The target is a killer toxin-like beta/gamma crystallin domain-containing protein from Streptomyces, possibly represented here by a single domain. The site considered is a surface of strands and adjoining loops that presents aromatic side chains among small and polar ones. The binder is a 118-residue nanobody, numbered sequentially along its chain rather than by an antibody convention. All structures and binding effects described here are computational predictions, not measurements.

Target sequence: MLRMRAKGLRARRLGLLASGALALSFLVPATASATSEGTDQAAVSCYDGSVSISLPPNGYSGTYTTSPRCNDINLRIDSGGGQWVAVCWAKYNTCQDHWTWVAEDAGYKVVATDVLDGTAFYFVTTGGGGTRTGRTAF

Starting nanobody sequence: QVQLVESGGGLVQAGGSLRLSCAASGSTSGIIQYGWYRQAPGKERELVAAIMNTGDATYYADSVKGRFTISRDNAKNTVYLQMNSLKPEDTAVYYCAARARRGLKDYWGQGTQVTVSS

In silico complex, binder last:
Amino acid sequence: MLRMRAKGLRARRLGLLASGALALSFLVPATASATSEGTDQAAVSCYDGSVSISLPPNGYSGTYTTSPRCNDINLRIDSGGGQWVAVCWAKYNTCQDHWTWVAEDAGYKVVATDVLDGTAFYFVTTGGGGTRTGRTAF
Amino acid sequence: QVQLVESGGGLVQAGGSLRLSCAASGSTSGIIQYGWYRQAPGKERELVAAIMNTGDATYYADSVKGRFTISRDNAKNTVYLQMNSLKPEDTAVYYCAARARRGLKDYWGQGTQVTVSS
Repeated sequence: MLRMRAKGLRARRLGLLASGALALSFLVPATASATSEGTDQAAVSCYDGSVSISLPPNGYSGTYTTSPRCNDINLRIDSGGGQWVAVCWAKYNTCQDHWTWVAEDAGYKVVATDVLDGTAFYFVTTGGGGTRTGRTAF
Repeated sequence: QVQLVESGGGLVQAGGSLRLSCAASGSTSGIIQYGWYRQAPGKERELVAAIMNTGDATYYADSVKGRFTISRDNAKNTVYLQMNSLKPEDTAVYYCAARARRGLKDYWGQGTQVTVSS
């Protein structure tokens, strides 16, 4: 069962347009600091930090550690067919109580929601066929 | 170490039912799922059904969905496969397997024969 949440600041903001408040300042450029790396990381930032992954048809992945870039654990399969997957939590040696179907060429699927940053995990796979390849973002 | 002992196989007519049991003993704390596999003569071993060691999440091969049900009794450390509406093509040796978390050994039973006559 997954219920961990990344409760950081989910403020979003596109205050990264450097031209904004900074252009006005005579003084302290607080705006640049205000665009600090808070929890305003967009989904684009999450997927931009993805890493490649190979998934055996009936086995497990390497171990990964979640980051502030993503609130969820995401998986995209690019070749080899769709895959049934579950997330296992390495620290407690427990796994989700359900399988998630991740279709080939369907973009990122959220496999686990609201996972605390710094959580070590790996995927467990089942089904048939051959090795799948894709990307995971966490 | 984990030992797995299957039982419940036998000869049954098409349309009939069987219930397979897999008794697990030993140190099971590292097991993440149990599964039933089958192997017919001349064919590769295939995963038929699986159940996570925590919760009740299950997986079924398309060929058995709606006919087979995997379940678990934690008090008895036993996993079951209820097989209904059996067909001759279900004839195989059925194996119980325990998949361990990454870095540990997987465990297999010795198998039980299921024969479905037409």

In the starting model, the binder's CDR1 lies near target N93, C95 and V124. CDR2 spans target W84, C95, W99 and T126, while CDR3 reaches the loop from target N58 to T63. Each step mutates the running best, initially this starting design, and is compared with it.

Step 1, Y59Q in CDR2, is predicted to be very harmful. The binder's tyrosine rests against target W84, T126 and G127, whereas the glutamine variant cannot be placed reliably. A flexible amide is probably a poor substitute for a broad ring on this patch.

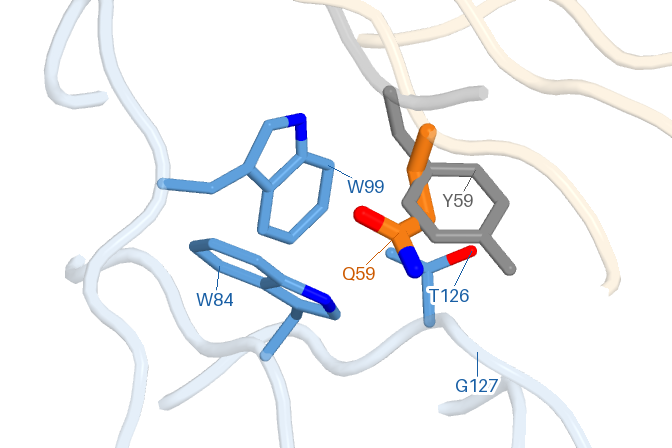
Y59Q is shown with target W84, W99, T126 and G127, with the old side chain in gray, the new in orange and target residues in blue. Each close-up shows one of several predicted models, with close polar atoms joined by dashes; a bond that most other predictions lack is treated as absent in the text.

Step 2, R99K in CDR3, leaves predicted binding about the same. The arginine lies along target N58 and hydrogen-bonds to it and to the backbone of target T125. Lysine bonds to the N58 backbone and leans on N58 and Y60, so another long, positive side chain seems to serve. The running best keeps arginine.

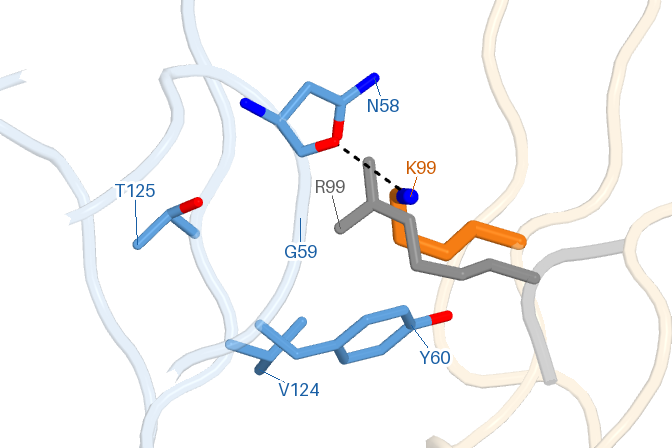
R99K is shown with target N58, Y60 and T125.

Step 3, Y59R, comes out far behind in the prediction. No dependable binding mode replaces the tyrosine's contacts with target W84, T126 and G127. Arginine has a planar tip, but its charge and flexibility may suit this uncharged patch poorly.

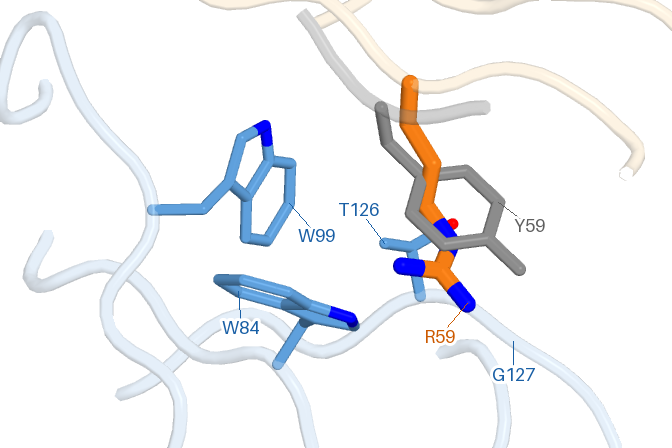
Y59R is shown with target W84, W99, T126 and G127.

Step 4, I32W in CDR1, is expected to hurt. Isoleucine makes nonpolar contact with target C95 and V124, and with tryptophan the binder's position becomes uncertain. Both residues are hydrophobic, which points to size or shape as the difficulty.

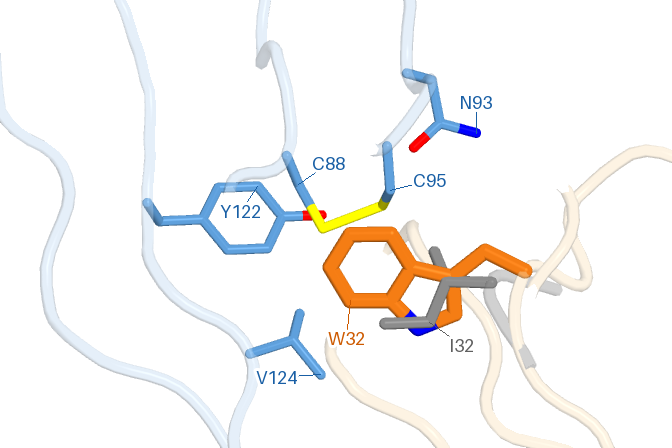
I32W, with the variant overlaid on the earlier pose, is shown with target N93, C95, Y122 and V124.

Step 5, S29D/Y59R, gives much weaker predicted binding. Binder S29 in CDR1 originally bonds through its backbone to target N93, but the double mutant has no trustworthy placement. Y59R alone has a similar effect, so all that can be said of the aspartate is that it provides no rescue.

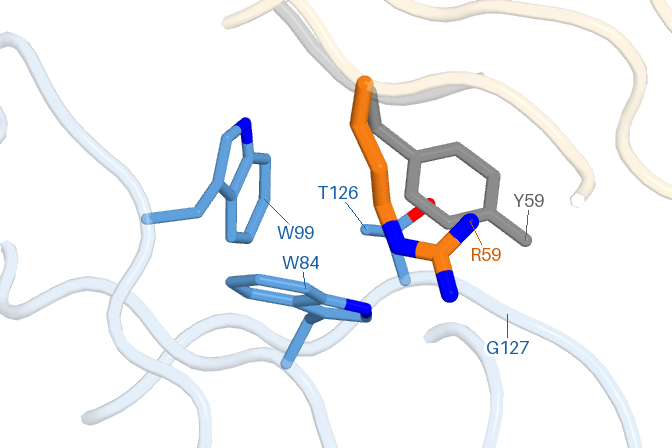
Y59R from the double mutant is shown with target W84, W99, T126 and G127.

Step 6, M52A in CDR2, is predicted to be very helpful and becomes the running best. Methionine touches target C95 and W99, while alanine keeps only W99, and the binder shifts. Binder T54 now meets target D97 and W99, and binder Q33 exchanges its W99 contact for a hydrogen bond to target N58. Binder A57 leaves target H98, and binder Y59 leaves target W84. Removing bulk plausibly lets CDR2 settle more comfortably around the tryptophan.

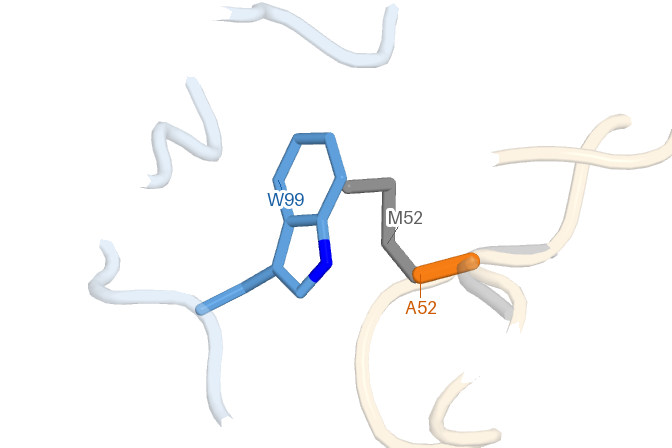
M52A, with the old binder overlaid on the new pose, is shown with target W99.

Step 7, A57P in CDR2, is predicted to be harmful. Like alanine in the shifted pose, proline sits against target W84 and W99. Its neighbours fare worse: binder T54 loses target D97 and W99, and binder D56 loses a hydrogen bond to the target's W99 backbone. Proline's constrained backbone may distort the loop.

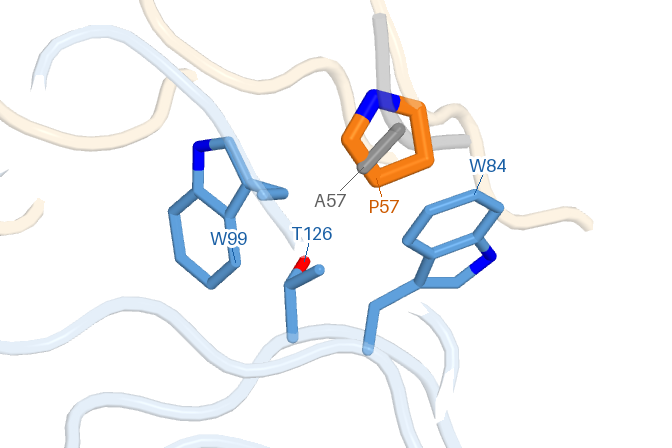
A57P is shown with target W84, W99 and T126.

Step 8, A50T/R101L, comes out ahead in the prediction, and both mutations are carried forward. In CDR2, alanine only grazes target T126, whereas threonine offers it a hydrogen bond. In CDR3, leucine retains contact with target N93 but gives up the arginine's bond to that residue's backbone and its contact with target C95. Binder Y37, T54 and D56 also lose interactions. The new hydroxyl or the removal of a charge could outweigh these losses, but neither mutation is tested alone.

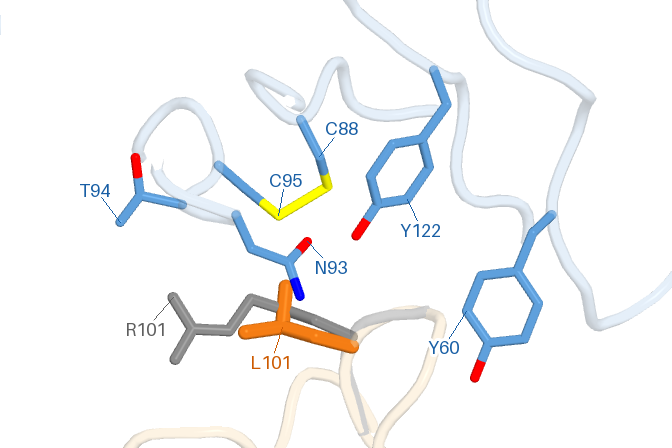
R101L from the double mutant is shown with target Y60, N93, C95 and Y122.

Step 9, Q33N in CDR1, is expected to help and joins the running best. Asparagine preserves the glutamine's hydrogen bonds to target N58 and T126 and also fits against T126. Binder I32 gains contact with target Y60, framework residue Y37 regains its bond to target N58, and binder N53 bonds to target W99. Meanwhile, binder T50 loses its bond to target T126, and binder R99 loses one to the backbone of target G59. The shorter amide seems to provide the same chemistry with a closer fit.

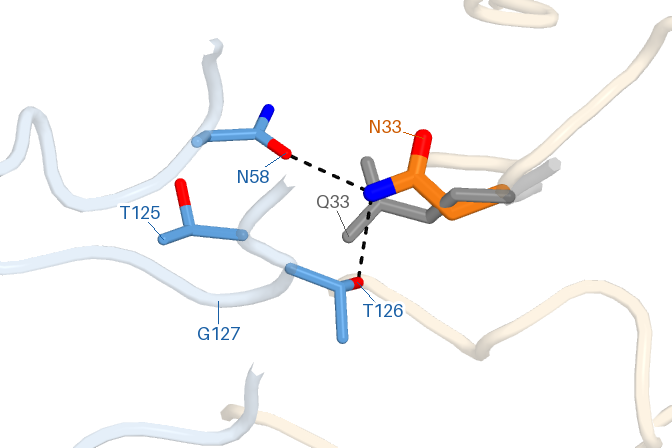
Q33N is shown with target N58, T125, T126 and G127.

Step 10, D106N in CDR3, is predicted to be harmless but brings no gain, so aspartate stays. Aspartate only brushes target Y60, and asparagine has no persistent partner. Other CDR3 residues gain contacts while binder I32 and Y37 lose theirs. The charge at this peripheral position appears to matter little.

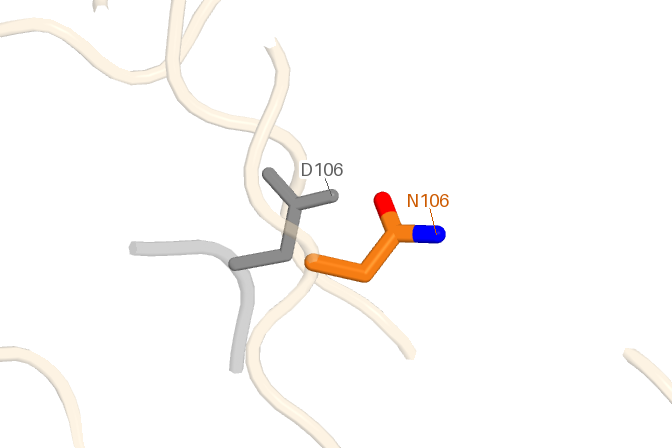
D106N is shown with the old binder overlaid on the new pose and no target residue near enough to draw.

Step 11, I32R, is expected to hurt greatly. Isoleucine now lies against target Y60 and V124, whereas arginine contacts target C95. Although binder L104 picks up target Y60, binder A100 and R102 lose their interactions with it, and R102 also loses its bond to the backbone of target S61. Together with I32W, this suggests that a compact nonpolar residue fits here and that larger ones disturb the interface.

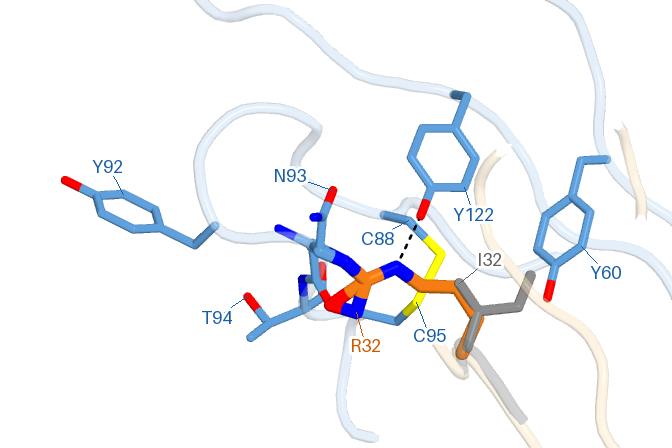
I32R, with the old binder overlaid on the new pose, is shown with target Y60, N93, C95 and Y122.

Step 12, T28I/A57L, falls far behind in the prediction. Binder T28 in CDR1 has no lasting target contact, while binder A57 nestles against target W84 and W99. The variant's placement is unresolved. Crowding of the tryptophans by leucine is the likelier cause, although an effect of T28I cannot be excluded.

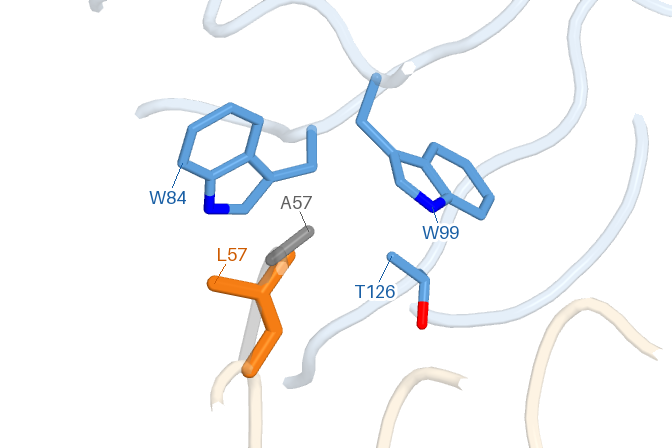
A57L from the double mutant is shown with target W84, W99 and T126.

Step 13, A57L/R102K, makes predicted binding much weaker, again without a credible arrangement of the complex. In the running best, R102 of CDR3 lies against target Y60 and Y122 and hydrogen-bonds to target T63 and the S61 backbone, while its own backbone bonds to target N93 and Y122. Lysine keeps the charge but lacks the flat guanidinium group, which could matter. However, A57L is shared with step 12 and may account for the loss by itself.

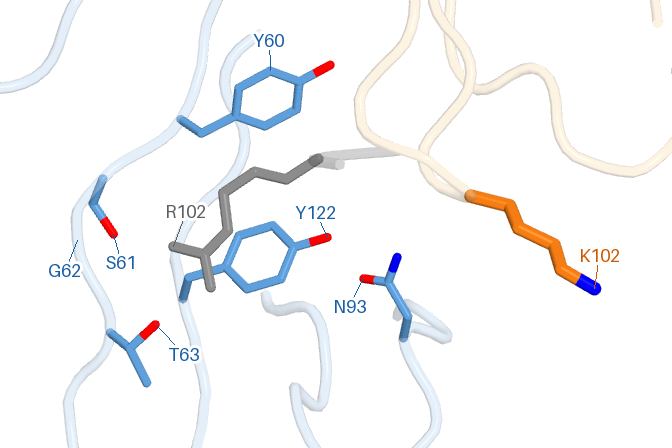
R102K, with the variant overlaid on the earlier pose, is shown with target Y60, S61, T63, N93 and Y122.

Step 14, Y59F, makes no appreciable difference to predicted binding, and tyrosine is retained. Phenylalanine covers target G127 and G128 as tyrosine does, but lacks its hydrogen bond to the backbone of target G129. Elsewhere, binder T58, R99 and L101 gain interactions while binder I32 and Y37 lose theirs. Glycines leave the backbone exposed for a flat ring to lie on, and the ring seems to matter more than the hydroxyl.

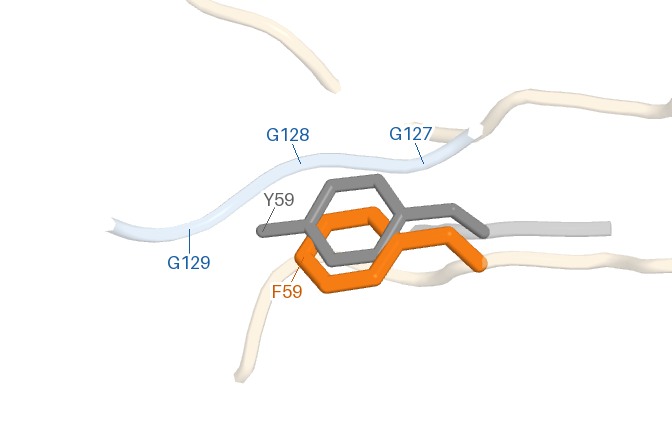
Y59F is shown with target G127, G128 and G129.

Step 15, T54I/L104G, is predicted to be harmful. In CDR2, threonine sits against target W99, but isoleucine only skims target D97 and W99. In CDR3, glycine loses the leucine's faint contact with target N93. Binder R99 also loses contact with target Y60, and binder R102 loses its backbone bond to target Y122. A poorer fit at the tryptophan or a more flexible CDR3 could be responsible, and the two cannot be separated.

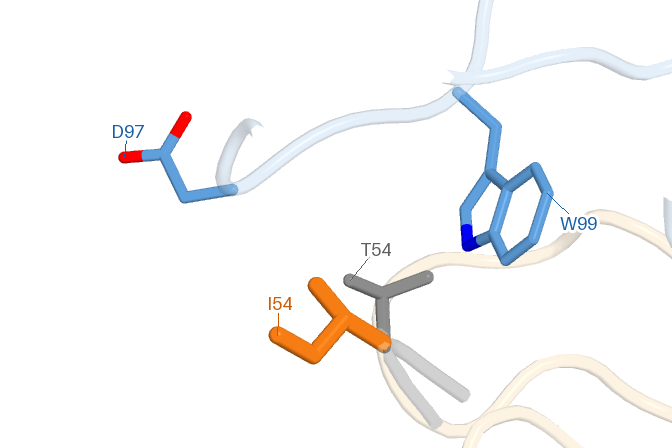
T54I from the double mutant is shown with target D97 and W99.

Step 16, A52I, is expected to hurt substantially. Alanine fits against target W99, whereas the isoleucine variant has no convincing docked position. Since alanine is also far ahead of methionine in the prediction, the space beside this tryptophan appears to favor a small side chain over a larger hydrophobic one.

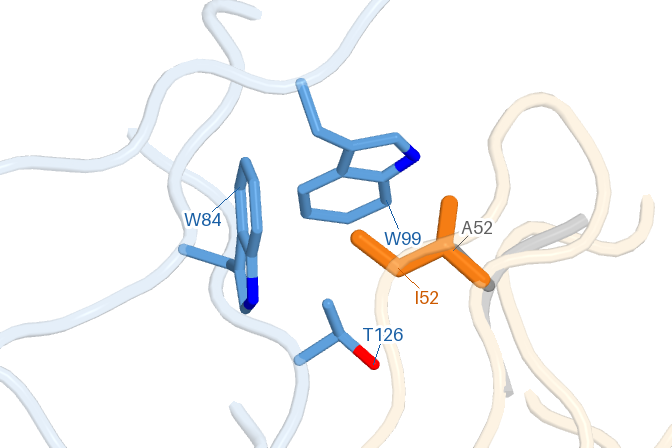
A52I, with the variant overlaid on the earlier pose, is shown with target W84, W99 and T126.

Step 17, Y59Q, is predicted to be very harmful in this background too. Glutamine touches target G127 and bonds to the G128 backbone, but loses the tyrosine's packing against G128 and its bond to G129. Binder I32 and Y37 lose contacts as well, yet they also do so with the neutral Y59F, so those losses do not explain the result. The missing aromatic ring is the better explanation, consistent with all the substitutions at this position.

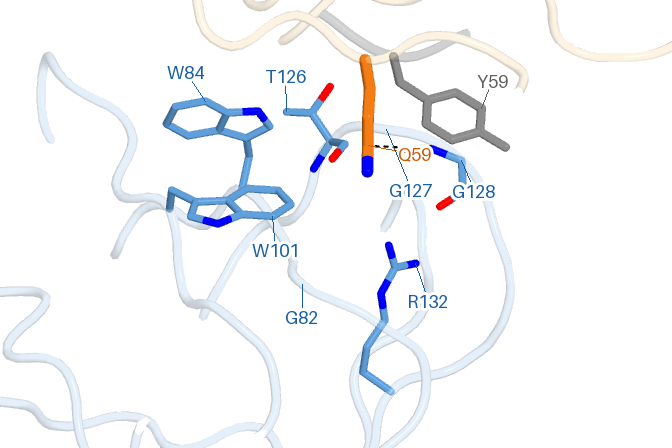
Y59Q is shown with target W84, T126, G127 and G128.

The best design overall is the one from step 9, carrying Q33N/A50T/M52A/R101L. Its interface is modelled with confidence, and its predicted binding is much stronger than that of the starting design.

Final nanobody sequence: QVQLVESGGGLVQAGGSLRLSCAASGSTSGIINYGWYRQAPGKERELVATIANTGDATYYADSVKGRFTISRDNAKNTVYLQMNSLKPEDTAVYYCAARALRGLKDYWGQGTQVTVSS

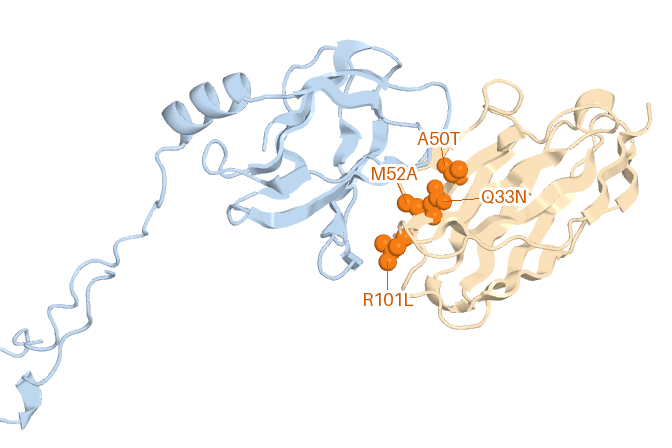
The final complex is shown with the target in pale blue, the binder in pale orange and the side chains that differ from the start as orange spheres.

Against this target, the predictions favor an aromatic ring at binder position 59, tyrosine or phenylalanine, lying on target G127 and G128. Beside target W99 and W84 they favor small side chains: alanine at binder position 52 and, less conclusively, at 57. Binder position 32 is best served by a compact hydrophobe such as isoleucine near target Y60 and V124, and position 33 by a short amide that bonds to target N58 and T126.

In CDR3, the predictions accept arginine or lysine at position 99 beside target N58. Binder R102 is well connected around target Y60 and Y122, though its necessity is not established, and T50 and L101 are supported only as a pair. The predictions disfavor glutamine or arginine at binder position 59, methionine or isoleucine at 52, tryptophan or arginine at 32, and proline or probably leucine at 57.